Designing a minibinder against a Glycomycetaceae PCC domain protein

The target is a PCC domain-containing protein from Glycomycetaceae, and the sequence used may be just one domain of it.

Target sequence: MSLDRHRRNDMLALEIRDAELLTELAEQLKEKGIDRAALSVIGGVDSFTIITMSALSAEDRNEYAYDQPAELTGTGELVDGELHVHVSCGLEGGKARVGHLKEAHVRTWFAKVHVTPL

The binder is a helical minibinder of 91 residues.

Starting sequence: MSYLEKLAYYQALTAALLADADDEDDEDDIEIFYSMMRALKRKILDGEAILANAGGDGRARARGERILADAERMMRNFYRQMRRRQERRRQ

The site on the target spans strand residues S47 to T49, D60 to Y66, K102, E103 and H105, along with loop residues L56, D67, Q68 and R107. All structures and binding effects here are predicted by computer, and none is measured in a laboratory. Each mutant is made from, and compared with, the working design, meaning the best so far.

1. What is the call on M74E, in the binder's third helix: keep, cut, or indifferent? The starting design has no reliable placement on the target, so M74 has no known partners. Cut; predicted binding worsens. The mutant is no easier to place, which leaves no contacts to explain the result.

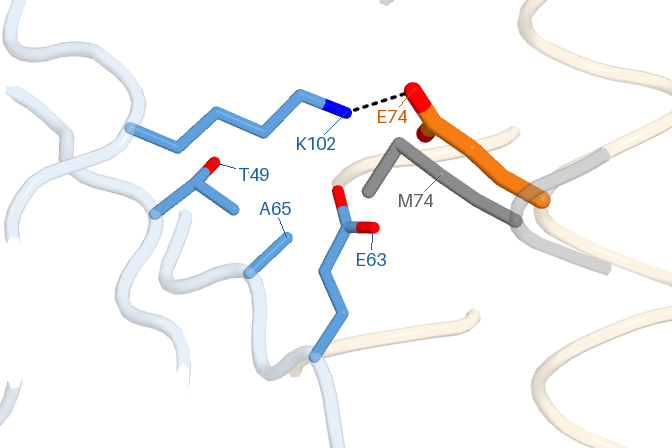
Replacement M74E near target T49, E63, A65 and K102, with the old side chain gray, the new one orange and target residues blue. Dashes in these pictures mark polar contacts in a single prediction; the description keeps to bonds found in a majority of the models.

2. Is binding preserved, improved, or reduced following R80E with R88Y? Both arginines sit in the third helix of the still unplaced binder. Improved, in the prediction, and the pair enters the working design. The binder now settles on the target, with Y88 against target L56 and E80 making no lasting contact. An aromatic ring suits an exposed leucine, but the credit cannot be divided between the replacements.

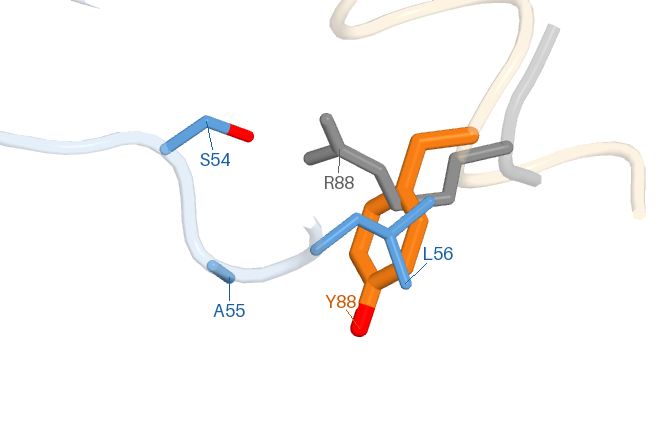
Replacement R88Y, with target S54, A55 and L56.

3. Is F78H with R84M likely to be harmful to binding? On the third helix, F78 grazes target E63, while R84 brushes target D60, R61 and N62. Yes, likely harmful, and both are dropped. The binder's position becomes uncertain. Losing a greasy ring or a positive charge near target D60 could each matter.

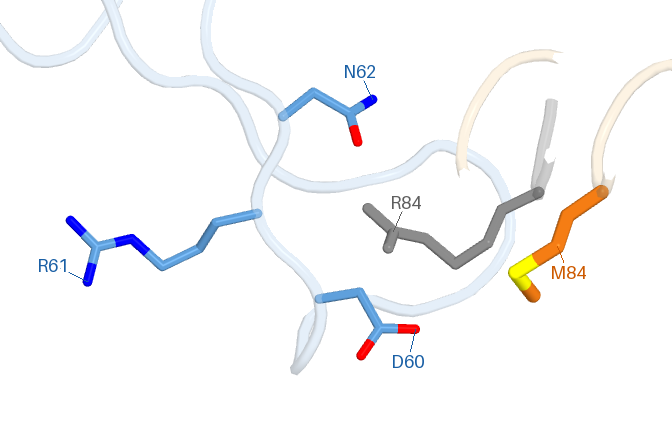
Replacement R84M, with target D60, R61 and N62.

4. Keep, cut, or indifferent for R38D with Y88L? Binder R38, in the second helix, just reaches target D67, and Y88 rests on target L56. Cut; modelled binding worsens. No dependable pose remains. Leucine is still hydrophobic, whereas aspartate brings negative charge toward target D67, so repulsion is a plausible cause, though it is not tested alone.

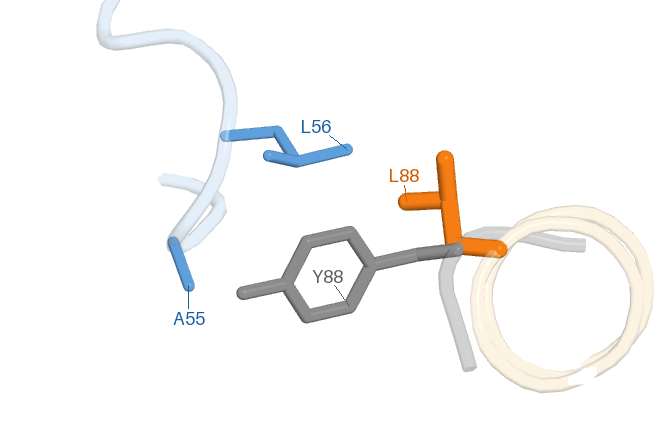
Replacement Y88L laid onto the earlier design's pose, with target A55 and L56.

5. Do M74F and Y88R together preserve, improve, or reduce binding? Binder M74 lightly touches target T49, E63, A65 and K102, and Y88 lies against target L56. They greatly reduce predicted binding and are discarded. The mutant cannot be placed with confidence. A rigid ring may fit poorly where flexible methionine sits, and restoring arginine at 88 removes a hydrophobic partner for the target's leucine.

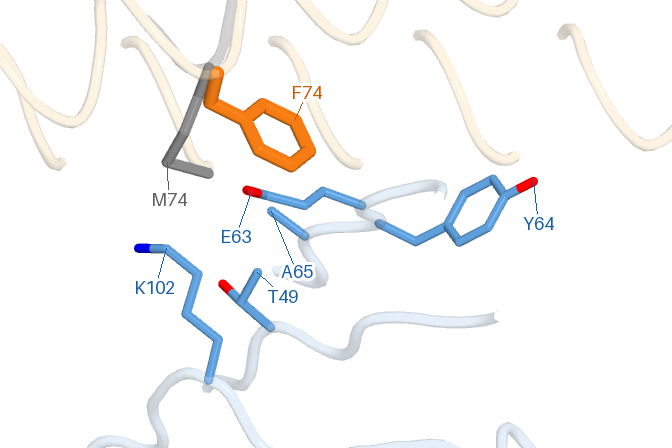
Replacement M74F laid onto the earlier design's pose, with target T49, E63, Y64, A65 and K102.

6. Is the pair A39T and F78R likely to harm binding? Binder A39, in the second helix, meets target A65, and F78 skims target E63. Yes, likely very harmful, so neither stays. The pose is no longer trustworthy. Threonine branches close to the backbone, which helices tolerate poorly, and arginine puts charge where a ring may support the fold. Either could be responsible.

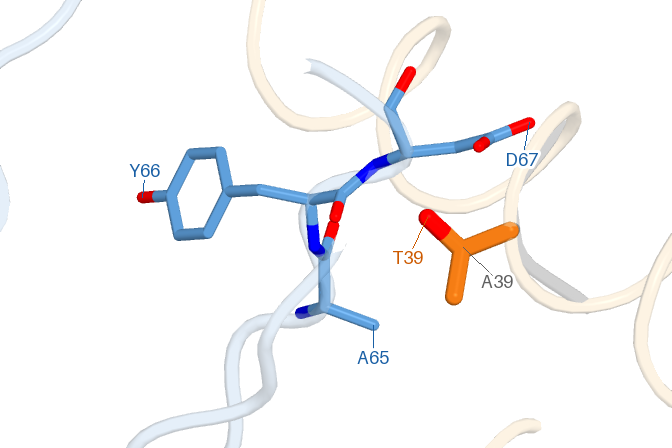
Replacement A39T laid onto the earlier design's pose, with target A65, Y66 and D67.

7. What is the call on M74I with F78W? Both old residues make only glancing contact, M74 with target T49, E63, A65 and K102, and F78 with target E63. Cut; computed binding worsens sharply. The binder loses its defined position. Both replacements remain hydrophobic, which suggests that shape matters at one or both positions.

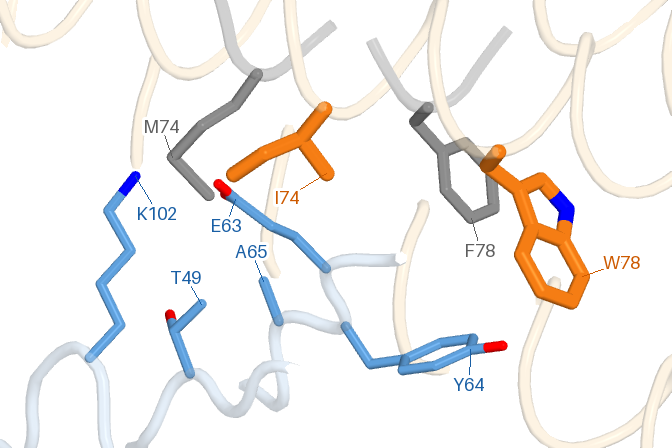
Replacements M74I and F78W, with target T49, E63, Y64, A65 and K102.

8. Is binding preserved, improved, or reduced following A39Y? The binder's small alanine contacts only target A65. Improved, by prediction, and Y39 joins the working design. The tyrosine lies across target S47, A65, D67, E103 and H105, hydrogen bonding to E103 and H105. Elsewhere, binder S35 gains a hydrogen bond to the backbone of target D67, R38 forms a salt bridge with that aspartate, and M74 settles against target E63. The ring probably fills space that alanine leaves empty, while its hydroxyl suits the polar surroundings.

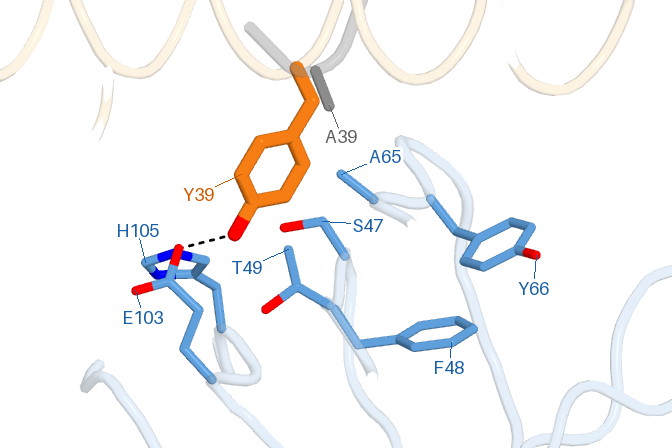
Replacement A39Y, with target S47, F48, T49, A65, Y66, E103 and H105.

9. Is F78E likely to be harmful? The binder's phenylalanine makes only slight contact with target E63. Yes, it is expected to harm binding and is left out. Glutamate grazes the same residue, but binder S35 loses its hydrogen bond to target D67, and R38 loses its packing and salt bridge there. These losses are on another helix, so F78 may help hold the helices in position. Repulsion from target E63 could also contribute.

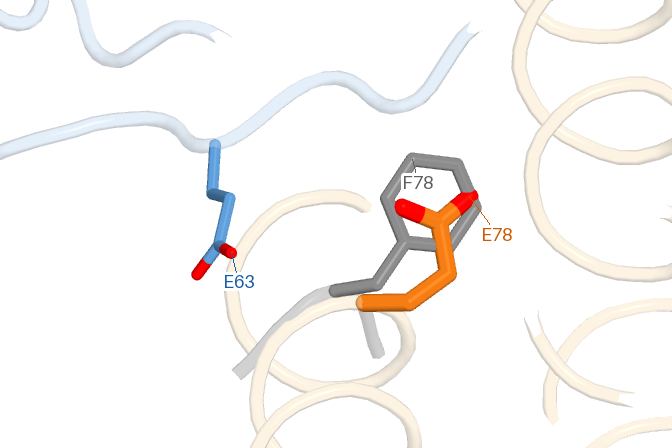
Replacement F78E, with target E63.

10. Keep, cut, or indifferent for R84L? This third-helix arginine brushes target L56, R61 and N62. Cut; predicted binding worsens. Leucine finds no stable partner, and binder Y39 loses its hydrogen bond to target H105. Arginine's reach or charge may help align the binder even through light contact.

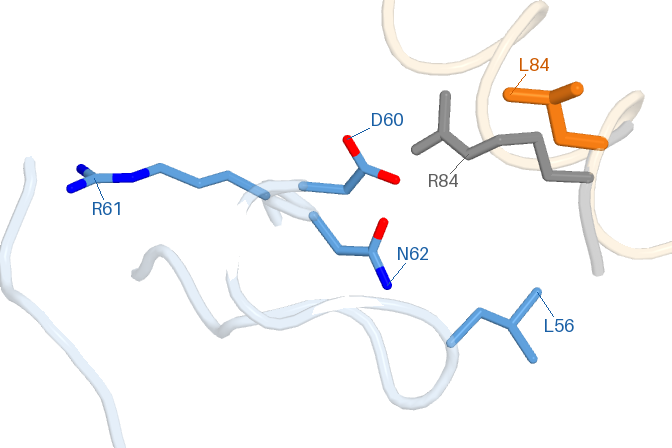
Replacement R84L, with target L56, D60, R61 and N62.

11. Does R84F preserve, improve, or reduce binding? Again the outgoing arginine only skims target L56, R61 and N62. It reduces modelled binding, and R84 stays. Phenylalanine does nestle against target L56, yet the hydrogen bond from binder Y39 to target H105 disappears again. Added hydrophobic contact apparently cannot replace a long, charged side chain beside this polar stretch.

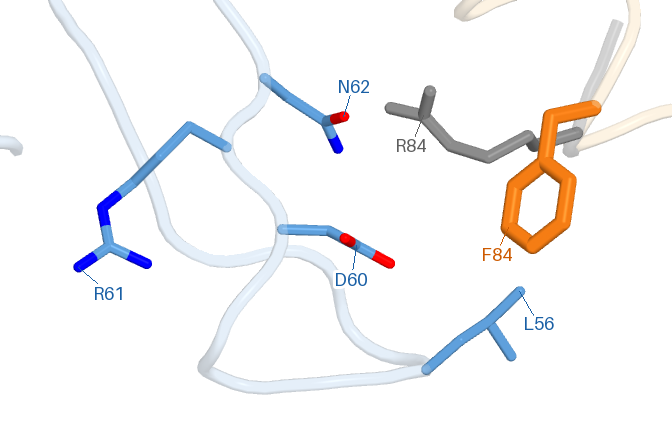
Replacement R84F, with target L56, D60, R61 and N62.

12. Is K43M with M74S likely to be harmful to binding? Binder K43, in the second helix, forms a salt bridge with target E103 while sitting near the like-charged target K102, and M74 presses against target E63. Yes, likely very harmful, and both are rejected. The model cannot settle on a pose. Any relief of lysine repulsion seems outweighed by losing the salt bridge, the methionine's bulk, or both.

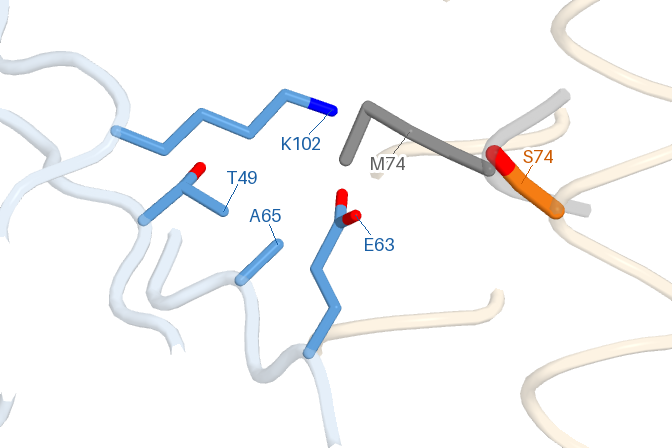
Replacement M74S, with target T49, E63, A65 and K102.

13. What is the call on Y88E? The tyrosine, near the end of the binder's third helix, covers target L56. Cut; predicted binding worsens greatly. The mutant has no reliable placement. A charged carboxylate is a poor partner for leucine, and this lone replacement suggests that the hydrophobic contact is an important anchor.

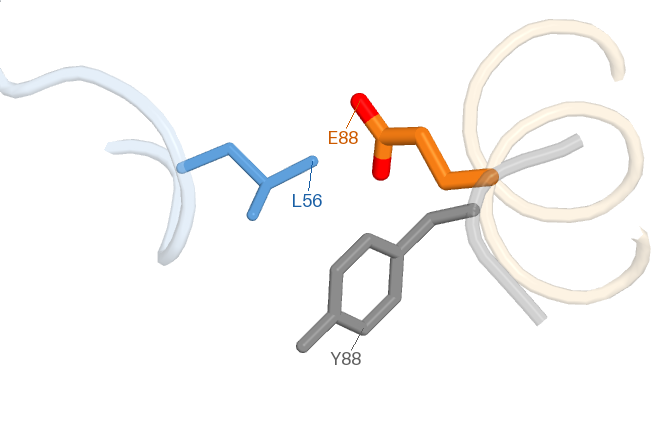
Replacement Y88E, with target L56.

14. Is binding preserved, improved, or reduced following R42P? Binder R42, in the second helix, makes a salt bridge with target D67 and lies close to the positive target R107. Much reduced, in the model, so R42 is retained. The binding pose becomes uncertain. Proline removes the charge pair and probably also disrupts the helix carrying binder R38, Y39 and K43.

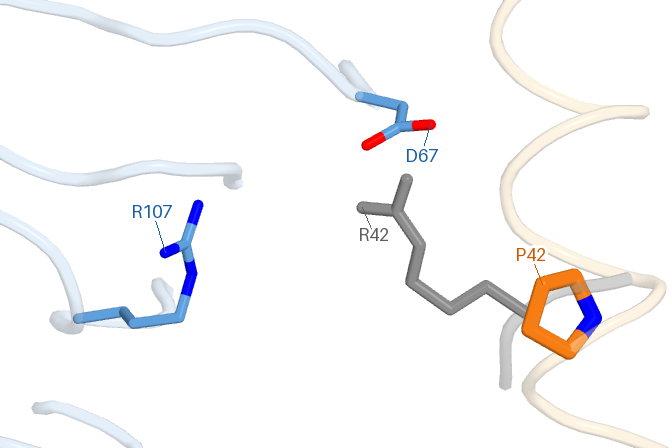
Replacement R42P, with target D67 and R107.

15. Is Q81D likely to harm binding? This third-helix glutamine rests on target N62 and hydrogen bonds to the backbone of target E63. Yes, likely very harmful, and it is not kept. No convincing pose survives. Aspartate is shorter, lacks glutamine's hydrogen bond donor and brings negative charge to an acidic strand, any of which could undo the contact.

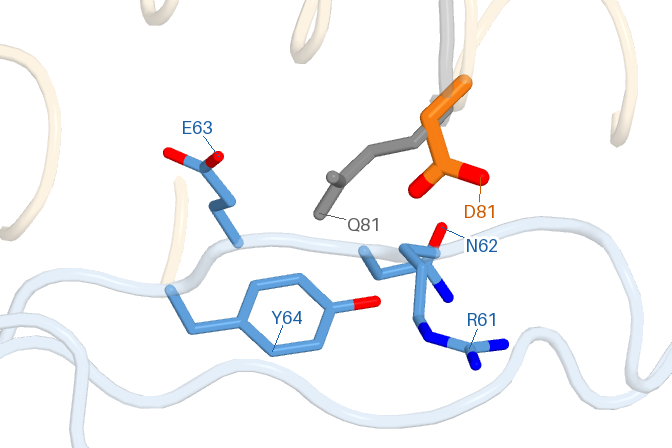
Replacement Q81D, with target R61, N62, E63 and Y64.

16. Keep, cut, or indifferent for R38A with K43F? Binder R38 lies against target D67 and pairs with its charge, while K43 pairs with target E103, near target K102. Cut; computed binding worsens severely. The binder can no longer be positioned reliably. Removing positive partners for both target acids is the likely cause, though each replacement's share is unknown.

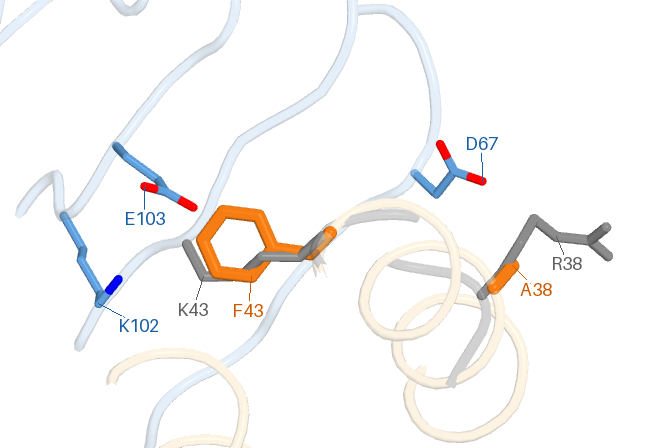
Replacements K43F and R38A laid onto the earlier design's pose, with target D67, K102 and E103.

17. Does S35Q preserve, improve, or reduce binding? This second-helix serine hydrogen bonds to the backbone of target A65 and D67. It improves predicted binding and enters the working design. Glutamine gives up the bond to target A65, keeps the one to D67 and leans on target Y66. Binder R38 gains a hydrogen bond to the backbone of target D67, and R42 now nestles against that residue. The longer side chain seems to add contact surface while still satisfying the backbone.

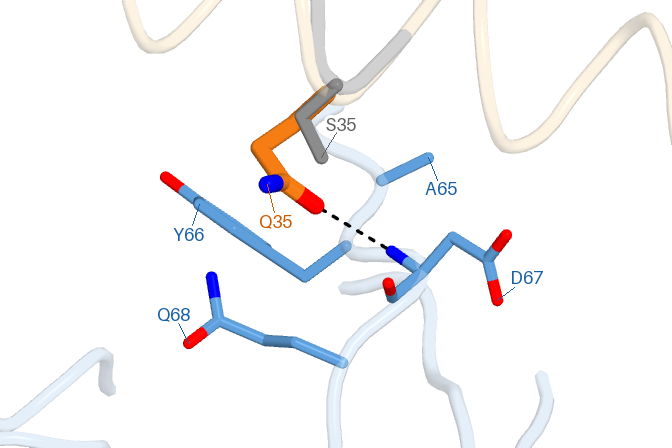
Replacement S35Q, with target A65, Y66, D67 and Q68.

18. Is Y88I likely to be harmful to binding? The binder's tyrosine still sits against target L56. No, likely neutral, and the working design keeps Y88. Isoleucine covers the same leucine, which suggests that hydrophobic contact matters more here than the ring or its hydroxyl.

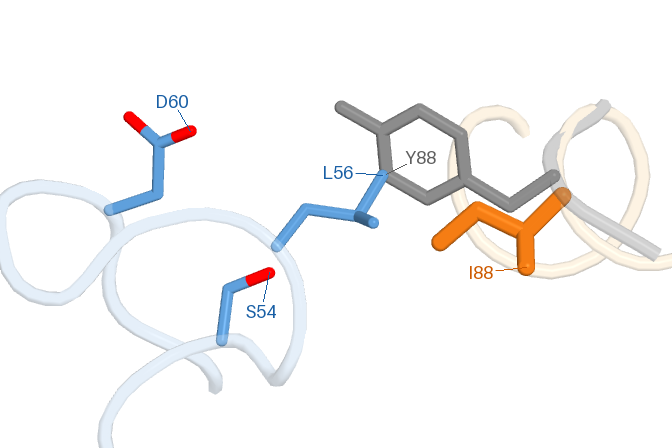
Replacement Y88I, with target S54, L56 and D60.

The best design overall is mutant 17, carrying S35Q, A39Y, R80E and R88Y. It is predicted to bind far better than the starting design, with a confidently modelled interface.

Final sequence: MSYLEKLAYYQALTAALLADADDEDDEDDIEIFYQMMRYLKRKILDGEAILANAGGDGRARARGERILADAERMMRNFYEQMRRRQEYRRQ

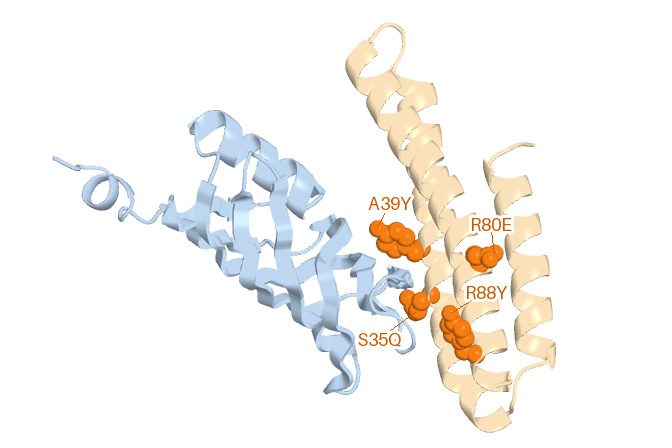
The whole final complex, with the target pale blue, the binder pale orange and side chains that differ from the start as orange spheres.

What does this target want from a binder? On the binder's second helix, the predictions favor tyrosine at 39, which in the final model lies over target S47, F48, A65, D67 and E103 and hydrogen bonds to E103. They favor glutamine at 35 to reach target Y66 and the backbone of D67, and positive residues at 38, 42 and 43 to pair with target D67 and E103. Binder I32 and M36 add hydrophobic contact with target Y64, though neither is varied.

On the third helix, the predictions favor methionine at 74 against target E63, glutamine at 81 for that residue's backbone, and a hydrophobic side chain such as tyrosine or isoleucine at 88 for target L56. Binder D70 and R73, also untested, form salt bridges with target K102 and E63 respectively. Binder F78 and R84 appear worth keeping despite their light contacts. The predictions disfavor acids at binder positions 78, 81 and 88, hydrophobic replacements at 84, proline at 42, and stripping away the charges that face the target's acids.